User: The target is pilin from Eubacteriales, possibly a single domain of it: MLTAIAIPVFTAQLEKSREATDQANLRSAYAEQMTNLLTWDGTSTITPITVTSKQTQPNWQSNNNASAIMIADGINGSNGQSGFSATAKTGGATWEIGADTTNMKITCK
The starting antibody Fv, numbered sequentially along each chain: VH: QVQLVQSGAEVKKPGSSVKVSCKASGGTSNYPAFSWVRQAPGQGLEWMGGINGFNGRTNYAQKFQGRVTITADESSAYMELSSLRSEDTAVYYCATIVLLDYPAVMAYWGQGTLVTVSS VL: DIQMTQSPSTLSASVGDRVTITCRASQNVKDYLAWYQQKPGKAPNLLIYKASNLLTGVPSRFSGSGSGTEFTLTISSLQPDDLATYYCQQSRKGQTFGQGTKVEVK

Co-folded model of the target and the binder:
């Protein structure tokens, strides 16, 4: 009886842990690309960073089943970064974290 | 839409320097990255270097290291080439640099500036 | 430095012909390859970026292919307006142009 109830709770917590890992990896990629954008020499290619998803369920279970979640807040002030959000992906899919030098922002595909 | 208007043709003596300007319509705030490319008469395109006008960082082609200086201000980019020789006779183009999907490309070009080096 | 070699250097073709220009890199440049068209007395114009992506407004008779070290620009049916010199350019390490391919009418 208790075992049958505990298994669904454990499975839900495991998925939230996968999502937390994805969000941490996305924040790391965002920080790296922001550094690349801010230090860009005006001539070099900035290669996208690929993040492979660990989440296995559609949408962000850890955020009320939302299809997208804000990974980083926008920068207060003039740099054009309004926020960095990611659409949920099932495991094995990828996010492509790029830089937009025209609008001075990080992109997520 | 950006327009790049370059300074007029120049005639220079060997050993001197030339500074070519490239004015960006609407300023450099939307297109802060500029490249300089030259083309000798009857020859191909040769990349010289470029600048991010926002942070002042530069990257120069190895051939021009030590002779080229690229700068920018709020309205324009500049290229200065020193110790001129007859081989430096060319049309000098400025172009904006953008990342399209992610490769760096030269999207908008100025009209070119003829620099003639002769004694 | 990465060297870019185009072939042929000059190409004569008739209106309506299929034209193929090859660009070879001395090192792997992945798909960081662009193609430019330059008409006499004019600045170059970007045609293709990322090896195969046509810039908006470029006629669909232009196509690009390749990756790594070998790339092609194809004009499926040559038009009089396509008479120009074509340059490839890598952007993986610095910026390097090929020496150009001049397309002339027979």
């Amino acid at each position: 009886m208790l075992t049958a109830i505990a298994i669904p709770v454990f499975t839900a917590q495991l998925e939230k842990s996968r999502e937390a890992t994805d969000q941490a990896n996305l924040r790391s990629a965002y920080a790296e690309q922001m550094t690349n954008l801010l230090t860009w020499d005006g001539t070099s290619t900035i290669t996208p960073i690929t993040v492979t998803s660990k989440q296995t369920q559609p949408n962000w279970q850890s955020n009320n089943n939302a299809s997208a979640i804000m990974i980083a807040d926008g920068i207060n002030g003039s740099n054009g970064q309004s926020g960095f959000s990611a659409t949920a992906k099932t495991g094995g899919a990828t996010w492509e974290i790029g830089a937009d030098t025209t609008n001075m922002k990080i992109t997520c595909k | 839409q950006v327009q790049l208007v370059q300074s007029g043709a120049e005639v220079k003596k060997p050993g001197s320097s030339v500074k070519v300007s490239c004015k960006a319509s609407g300023g450099t705030s939307n297109y802060p990255a500029f490249s300089w490319v030259r083309q000798a008469p009857g020859q191909g395109l040769e990349w010289m270097g470029g600048i991010n006008g926002f942070n002042g960082r530069t990257n120069y082609a190895q051939k021009f290291q030590g002779r080229v200086t690229i700068t920018a201000d709020e309205s324009s980019a500049y290229m200065e080439l020193s110790s001129l020789r007859s081989e430096d006779t060319a049309v000098y183009y400025c172009a904006t640099i953008v990342l399209l999907d992610y490769p760096a490309v030269m999207a908008y070009w100025g009209q070119g500036t003829l620099v003639t080096v002769s004694s | 430095d990465i060297q870019m070699t185009q072939s042929p250097s000059t190409l004569s073709a008739s209106v309506g012909d299929r034209v193929t220009i090859t660009c070879r890199a001395s090192q792997n440049v992945k798909d960081y390859l662009a193609w430019y068209q330059q008409k006499p007395g004019k600045a170059p114009n970007l045609l293709i970026y990322k090896a195969s992506n046509l810039l908006t407004g470029v006629p669909s008779r232009f196509s690009g292919s390749g990756s790594g070290t070998e790339f092609t620009l194809t004009i499926s049916s040559l038009q009089p307006d396509d008479l120009a010199t074509y340059y490839c350019q890598q952007s993986r390490k610095g910026q390097t142009f090929g020496q150009g391919t001049k397309v002339e009418v027979k």

Advisor: Every structure and binding effect discussed here is computed, with nothing measured.

User: The first trial pairs VH N52S with VH L99S. In CDR-H2, Asn52 hydrogen-bonds to the backbone of pilin Trp40 and Asp41; in CDR-H3, Leu99 rests against pilin Trp40, Ile46 and Thr101. What happens?

Advisor: The pair gives a predicted loss and is dropped. The variant has no reliable placement on the target, and this trial alone cannot say which mutation is responsible.

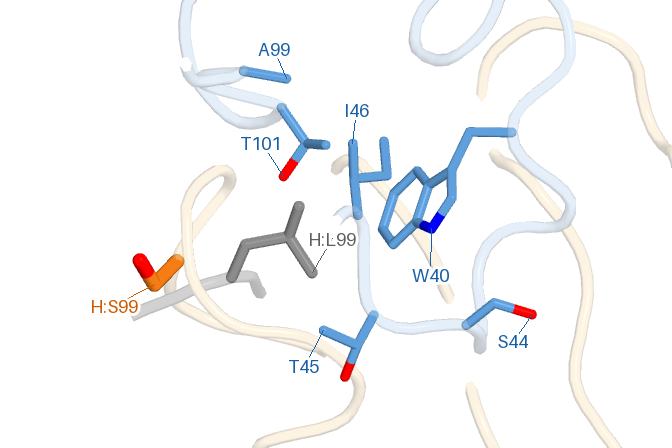
VH L99S is overlaid on the earlier pose near pilin Trp40, Ile46 and Thr101, with the old side chain gray, the new one orange and target residues blue. Throughout, dashed lines are the polar contacts of just the one model drawn; the text counts only contacts that most of the models share.

User: What about VH N59M with VH P103V? Asn59 hydrogen-bonds to pilin Thr43, while Pro103 grazes pilin Thr45.

Advisor: This is a predicted gain and becomes the best design so far. Met59 only brushes pilin Asp41, Thr43 and Ser44, and Val103 still grazes Thr45. However, VL Ser91 and VL Gly94 add backbone hydrogen bonds to pilin Thr45 and Ser44, so that target loop may sit better against VL. Neither mutation can be credited individually.

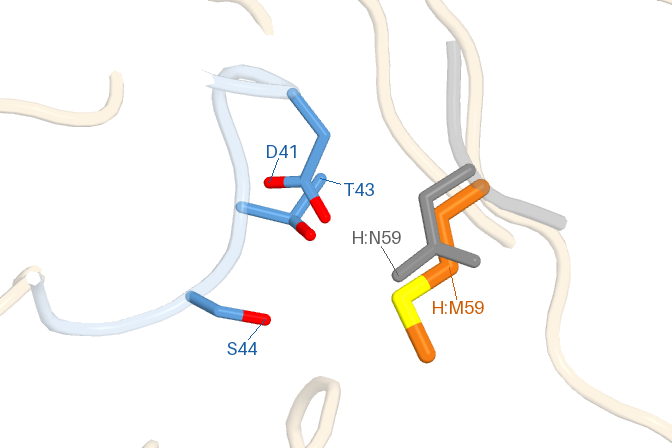
VH N59M is shown with pilin Asp41, Thr43 and Ser44.

User: Next come VH Y102G and VL S91T. Tyr102 lies against pilin Pro48, Glu96 and Gly98, and Ser91, in CDR-L3, hydrogen-bonds to pilin Thr45.

Advisor: A predicted loss results, so neither stays. Thr91 keeps serine's bonds, and Gly102 forms backbone bonds with pilin Ile46 and Ala99. These may not repay the missing ring and a floppier loop. VH Arg57 also leaves pilin Thr39, and VL Tyr32 loses its bond to pilin Thr47.

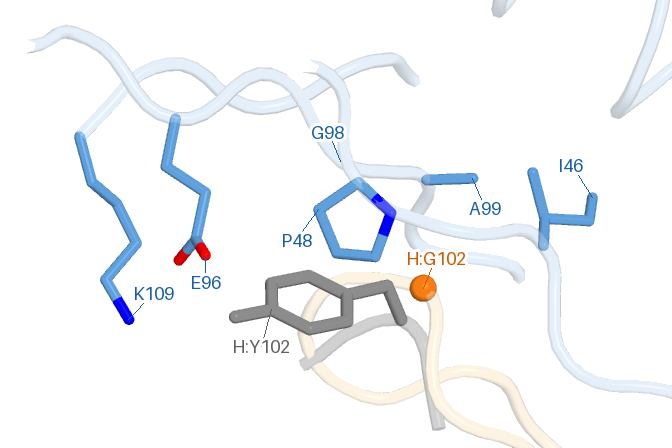
VH Y102G is shown with pilin Ile46, Pro48, Glu96, Gly98 and Ala99.

User: And VL S91H with VL R92K? Ser91 holds pilin Thr45 through both backbone and side chain, whereas Arg92 just skims pilin Ser44.

Advisor: The pair is discarded as a predicted loss, with no trustworthy pose. A histidine ring may be too bulky where serine fits closely against the target loop, though two residues change at once.

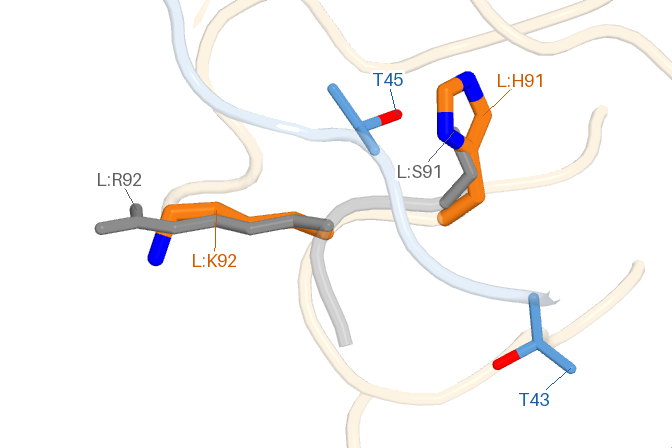
VL S91H and R92K are overlaid on the earlier pose beside pilin Thr43 and Thr45.

User: What does VL R92K do alone, given arginine's faint contact with pilin Ser44?

Advisor: The prediction is essentially unchanged, and Arg92 stays. Lysine keeps the positive charge and only skims pilin Ser44 and Thr45. That points to histidine as the likely problem in the previous trial.

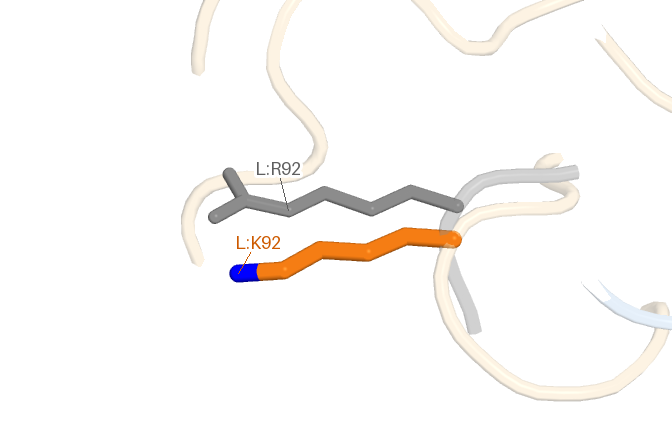
VL R92K is shown, with no target residue near enough to draw.

User: How about VL Y32N, in CDR-L1? The tyrosine leans on pilin Thr45 and Thr47 and hydrogen-bonds to the latter.

Advisor: It comes out level in the predictions and is not adopted. Asn32 retains the contact with pilin Thr45 but gives up Thr47, suggesting that the Thr47 bond contributes little.

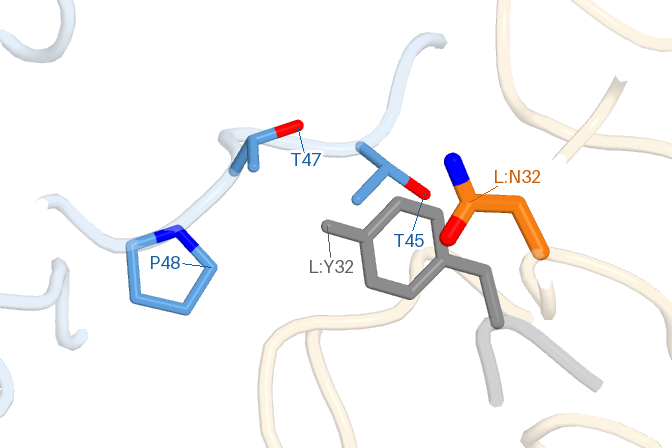
VL Y32N is shown with pilin Thr45, Thr47 and Pro48.

User: Then there is VH N52D. Asn52 nestles against pilin Trp40 and Asp41, hydrogen-bonding to the Trp40 backbone.

Advisor: That brings a large predicted loss with no dependable pose, so asparagine stays. Aspartate has nearly the same shape, but it cannot donate a side-chain hydrogen bond to a backbone carbonyl. It also puts negative charge beside pilin Asp41. Both effects could contribute.

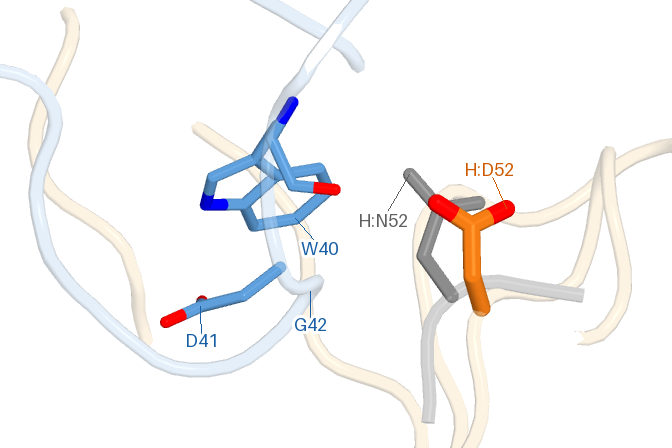
VH N52D is overlaid on the earlier pose near pilin Trp40, Asp41 and Gly42.

User: What about VH L99S by itself? Leu99 currently touches pilin Trp40, Ile46, Ala99 and Thr101.

Advisor: A predicted gain makes this the best design so far. Ser99 hydrogen-bonds to pilin Thr101 and, through its backbone, to Thr102, while VH Tyr102 gains a bond to pilin Thr107. Although VH Asn52 and Arg57 slip off pilin Asp41, a small hydroxyl group seems to suit these threonines better than leucine does. Suspicion for the first trial now falls on VH N52S.

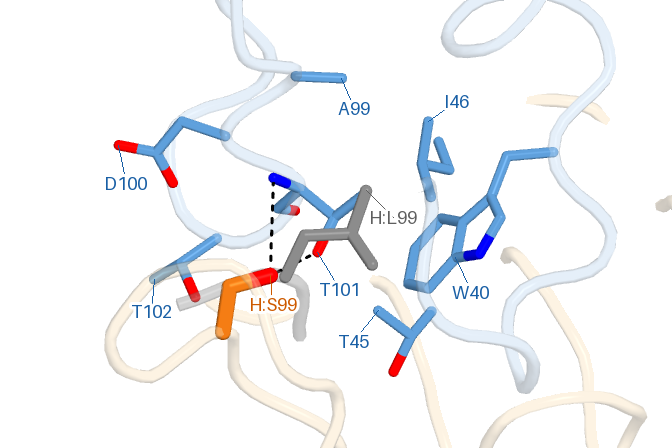
VH L99S is shown with pilin Trp40, Ile46, Thr101 and Thr102.

User: Now VH A33L joins VH S99N. Ala33, in CDR-H1, sits against pilin Trp40 and Gly42, and Ser99 bonds to pilin Thr101 and Thr102.

Advisor: The predicted loss is large, and both are dropped. Leu33 keeps pilin Trp40 but loses Gly42. Asn99 bonds to pilin Thr101 and the Ala99 backbone, no longer to Thr102, and VL Gln95 sits less snugly against pilin Thr43. Either larger side chain could be crowding the interface.

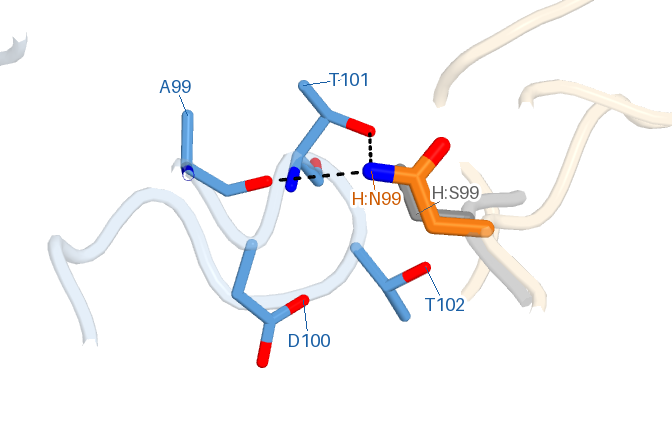
VH S99N is shown with pilin Ala99, Asp100, Thr101 and Thr102.

User: And VH N52S alone? Asn52 still rests against pilin Trp40 and bonds to its backbone.

Advisor: It is rejected as a large predicted loss. The pose shifts, Ser52 bonds to pilin Thr35 instead, and VH Ile97 loses pilin Trp40. Serine is probably too short to reproduce the amide's bond, which appears to hold the antibody in register.

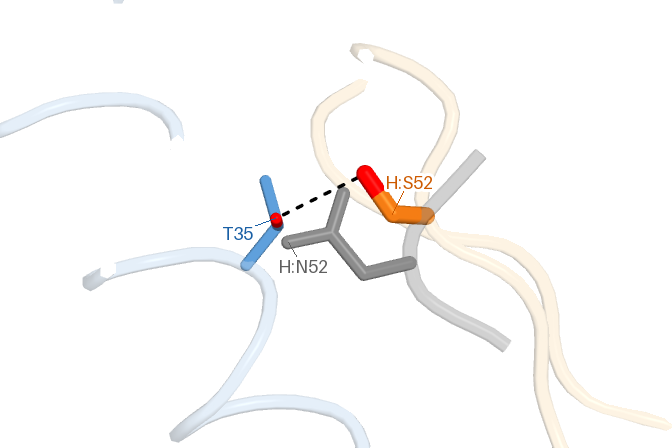
VH N52S is shown with pilin Thr35, the old binder overlaid on the new pose.

User: What follows from VH D101G with VL R92A? Asp101 lies near the similarly charged pilin Glu96, and Arg92 brushes pilin Ser44 and Thr45.

Advisor: The predictions show no real difference, so neither is kept. Gly101 has no lasting target contact, Ala92 brushes the same residues, and VH Ser99 loses its bond to pilin Thr101. Any relief from charge repulsion may be offset by that missing bond.

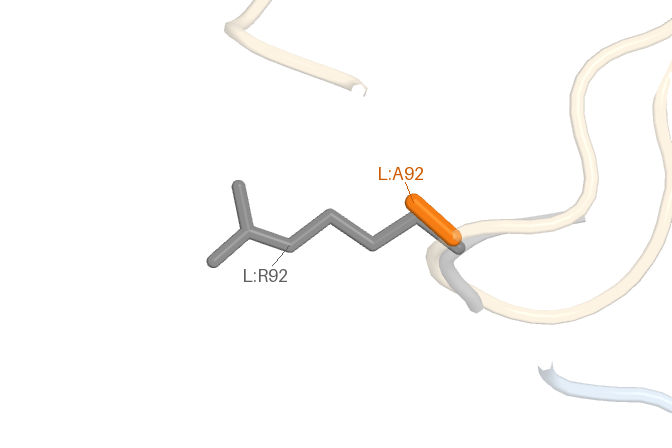
VL R92A is shown, with no target residue within drawing range.

User: Consider VH G50R with VH I97M. Gly50, in CDR-H2, lightly touches pilin Asp41 and Thr43; Ile97, in CDR-H3, presses against pilin Trp40 and Thr43.

Advisor: Together they cause a large predicted loss, yield no credible pose and are set aside. Arginine might seem a good partner for pilin Asp41, but the space at glycine may be too tight for it. Methionine's share cannot be separated.

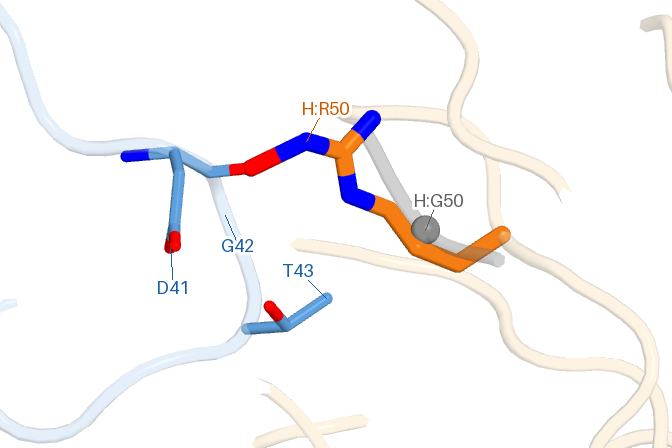
VH G50R is shown with pilin Asp41, Gly42 and Thr43.

User: How do VH R57N and VH I97V fare? Arg57, in CDR-H2, lies against pilin Thr39, and Ile97 against pilin Trp40 and Thr43.

Advisor: They deliver a predicted gain, giving a new best design so far. Asn57 bonds to the backbone of pilin Thr39, at a helix end, and touches Asp41, which VH Asn52 also regains. Val97 keeps pilin Trp40 while releasing Thr43. A short amide plausibly suits this exposed backbone, though valine may contribute too.

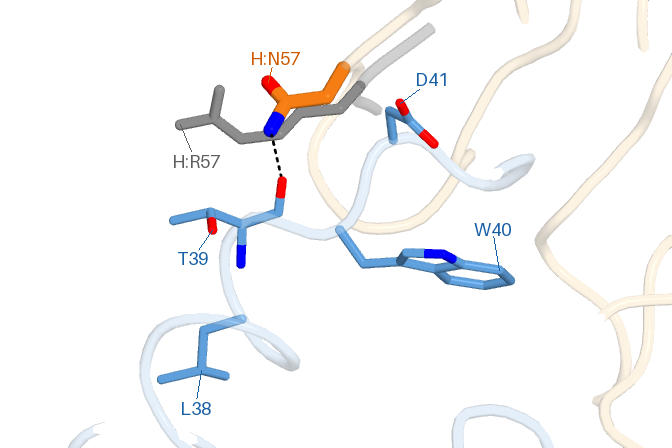
VH R57N is shown with pilin Leu38, Thr39, Trp40 and Asp41.

User: What about VL K30P, in CDR-L1? The lysine makes only glancing contact with pilin Thr47.

Advisor: The predicted effect is neutral, and lysine stays. Pro30 makes no consistent target contact, while VH Tyr102 picks up pilin Ala99. Position 30 seems too peripheral to matter much.

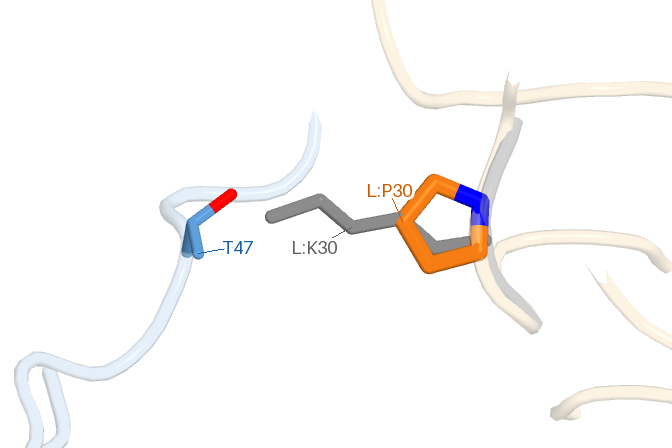
VL K30P is shown with pilin Thr47.

User: Next, VH T58I comes with VH Y102L. Thr58 skims pilin Asp41, and Tyr102 rests against pilin Pro48.

Advisor: With a predicted gain, this takes over as the best design so far. Ile58 still just skims pilin Asp41, while Leu102 settles against pilin Asp100, on a strand. Leucine may fit that surface better while keeping bulk that glycine lacked, but the contacts do not clearly explain the gain or apportion it.

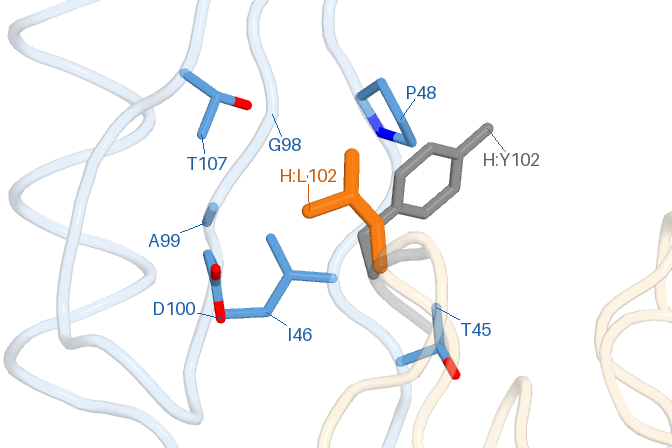
VH Y102L is shown with pilin Pro48, Gly98, Ala99 and Asp100.

User: And VH N52Q with VH V103I? Asn52 bonds to the backbone of pilin Trp40 and Asp41, while Val103 grazes pilin Thr45.

Advisor: The outcome is a large predicted loss, so neither is retained. Gln52 touches pilin Trp40 and Gly42 without those bonds, and Ile103 still grazes Thr45. Nearby bonds rearrange: VH Asn57 replaces VH Asn55 on the pilin Trp40 backbone, and VH Ser99 trades pilin Thr101 for Asp100. Glutamine's extra length is the likelier cause, given the other results at position 52.

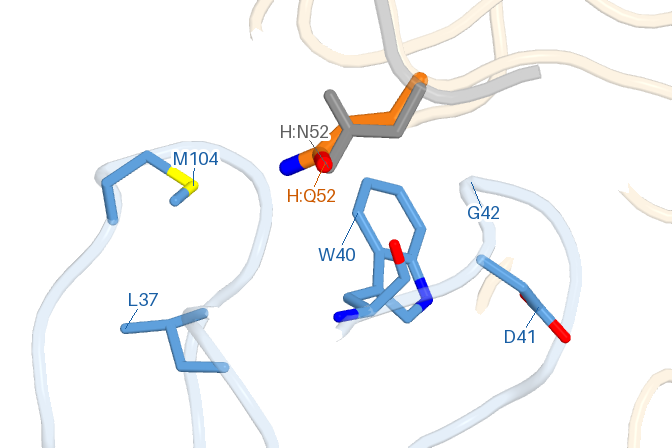
VH N52Q is shown with pilin Trp40, Asp41 and Gly42.

User: Which design is best overall?

Advisor: The one carrying VH R57N, T58I, N59M, I97V, L99S, Y102L and P103V, with VL unchanged. It shows a large predicted gain over the start, and its modelled interface is confident.

Its sequence is: VH: QVQLVQSGAEVKKPGSSVKVSCKASGGTSNYPAFSWVRQAPGQGLEWMGGINGFNGNIMYAQKFQGRVTITADESSAYMELSSLRSEDTAVYYCATVVSLDLVAVMAYWGQGTLVTVSS VL: DIQMTQSPSTLSASVGDRVTITCRASQNVKDYLAWYQQKPGKAPNLLIYKASNLLTGVPSRFSGSGSGTEFTLTISSLQPDDLATYYCQQSRKGQTFGQGTKVEVK

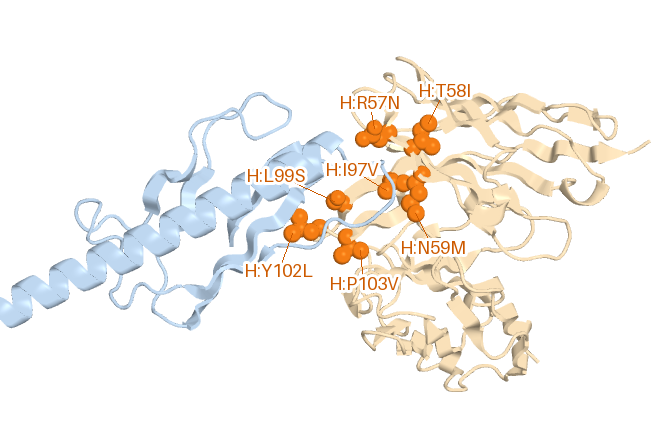
The final complex is shown with pilin pale blue, the antibody pale orange and the mutated side chains as orange spheres.

User: What does this target want from a binder?

Advisor: The predictions favor short polar side chains along the pilin's exposed backbone from Leu38 to Asp41. VH Asn52 appears central, flanked by VH Asn55 and Asn57. Compact nonpolar residues, VH Ala33 and Val97, meet pilin Trp40. Further along the target loop, VL Ser91, Gly94 and Gln95 and VH Ala104 hydrogen-bond to the stretch from Thr43 to Thr45. VH Ser99 offers a small hydroxyl to the pilin's Thr101 loop, with VH Leu102 against neighboring pilin Asp100.

VL positions 30, 32 and 92 tolerate the substitutions tried. The predictions argue against changing the length or charge of VH Asn52. Less certainly, because the evidence comes from paired mutations, they also disfavor stripping the side chain from VH 102 or adding bulk at VH 33, VH 50 and VL 91.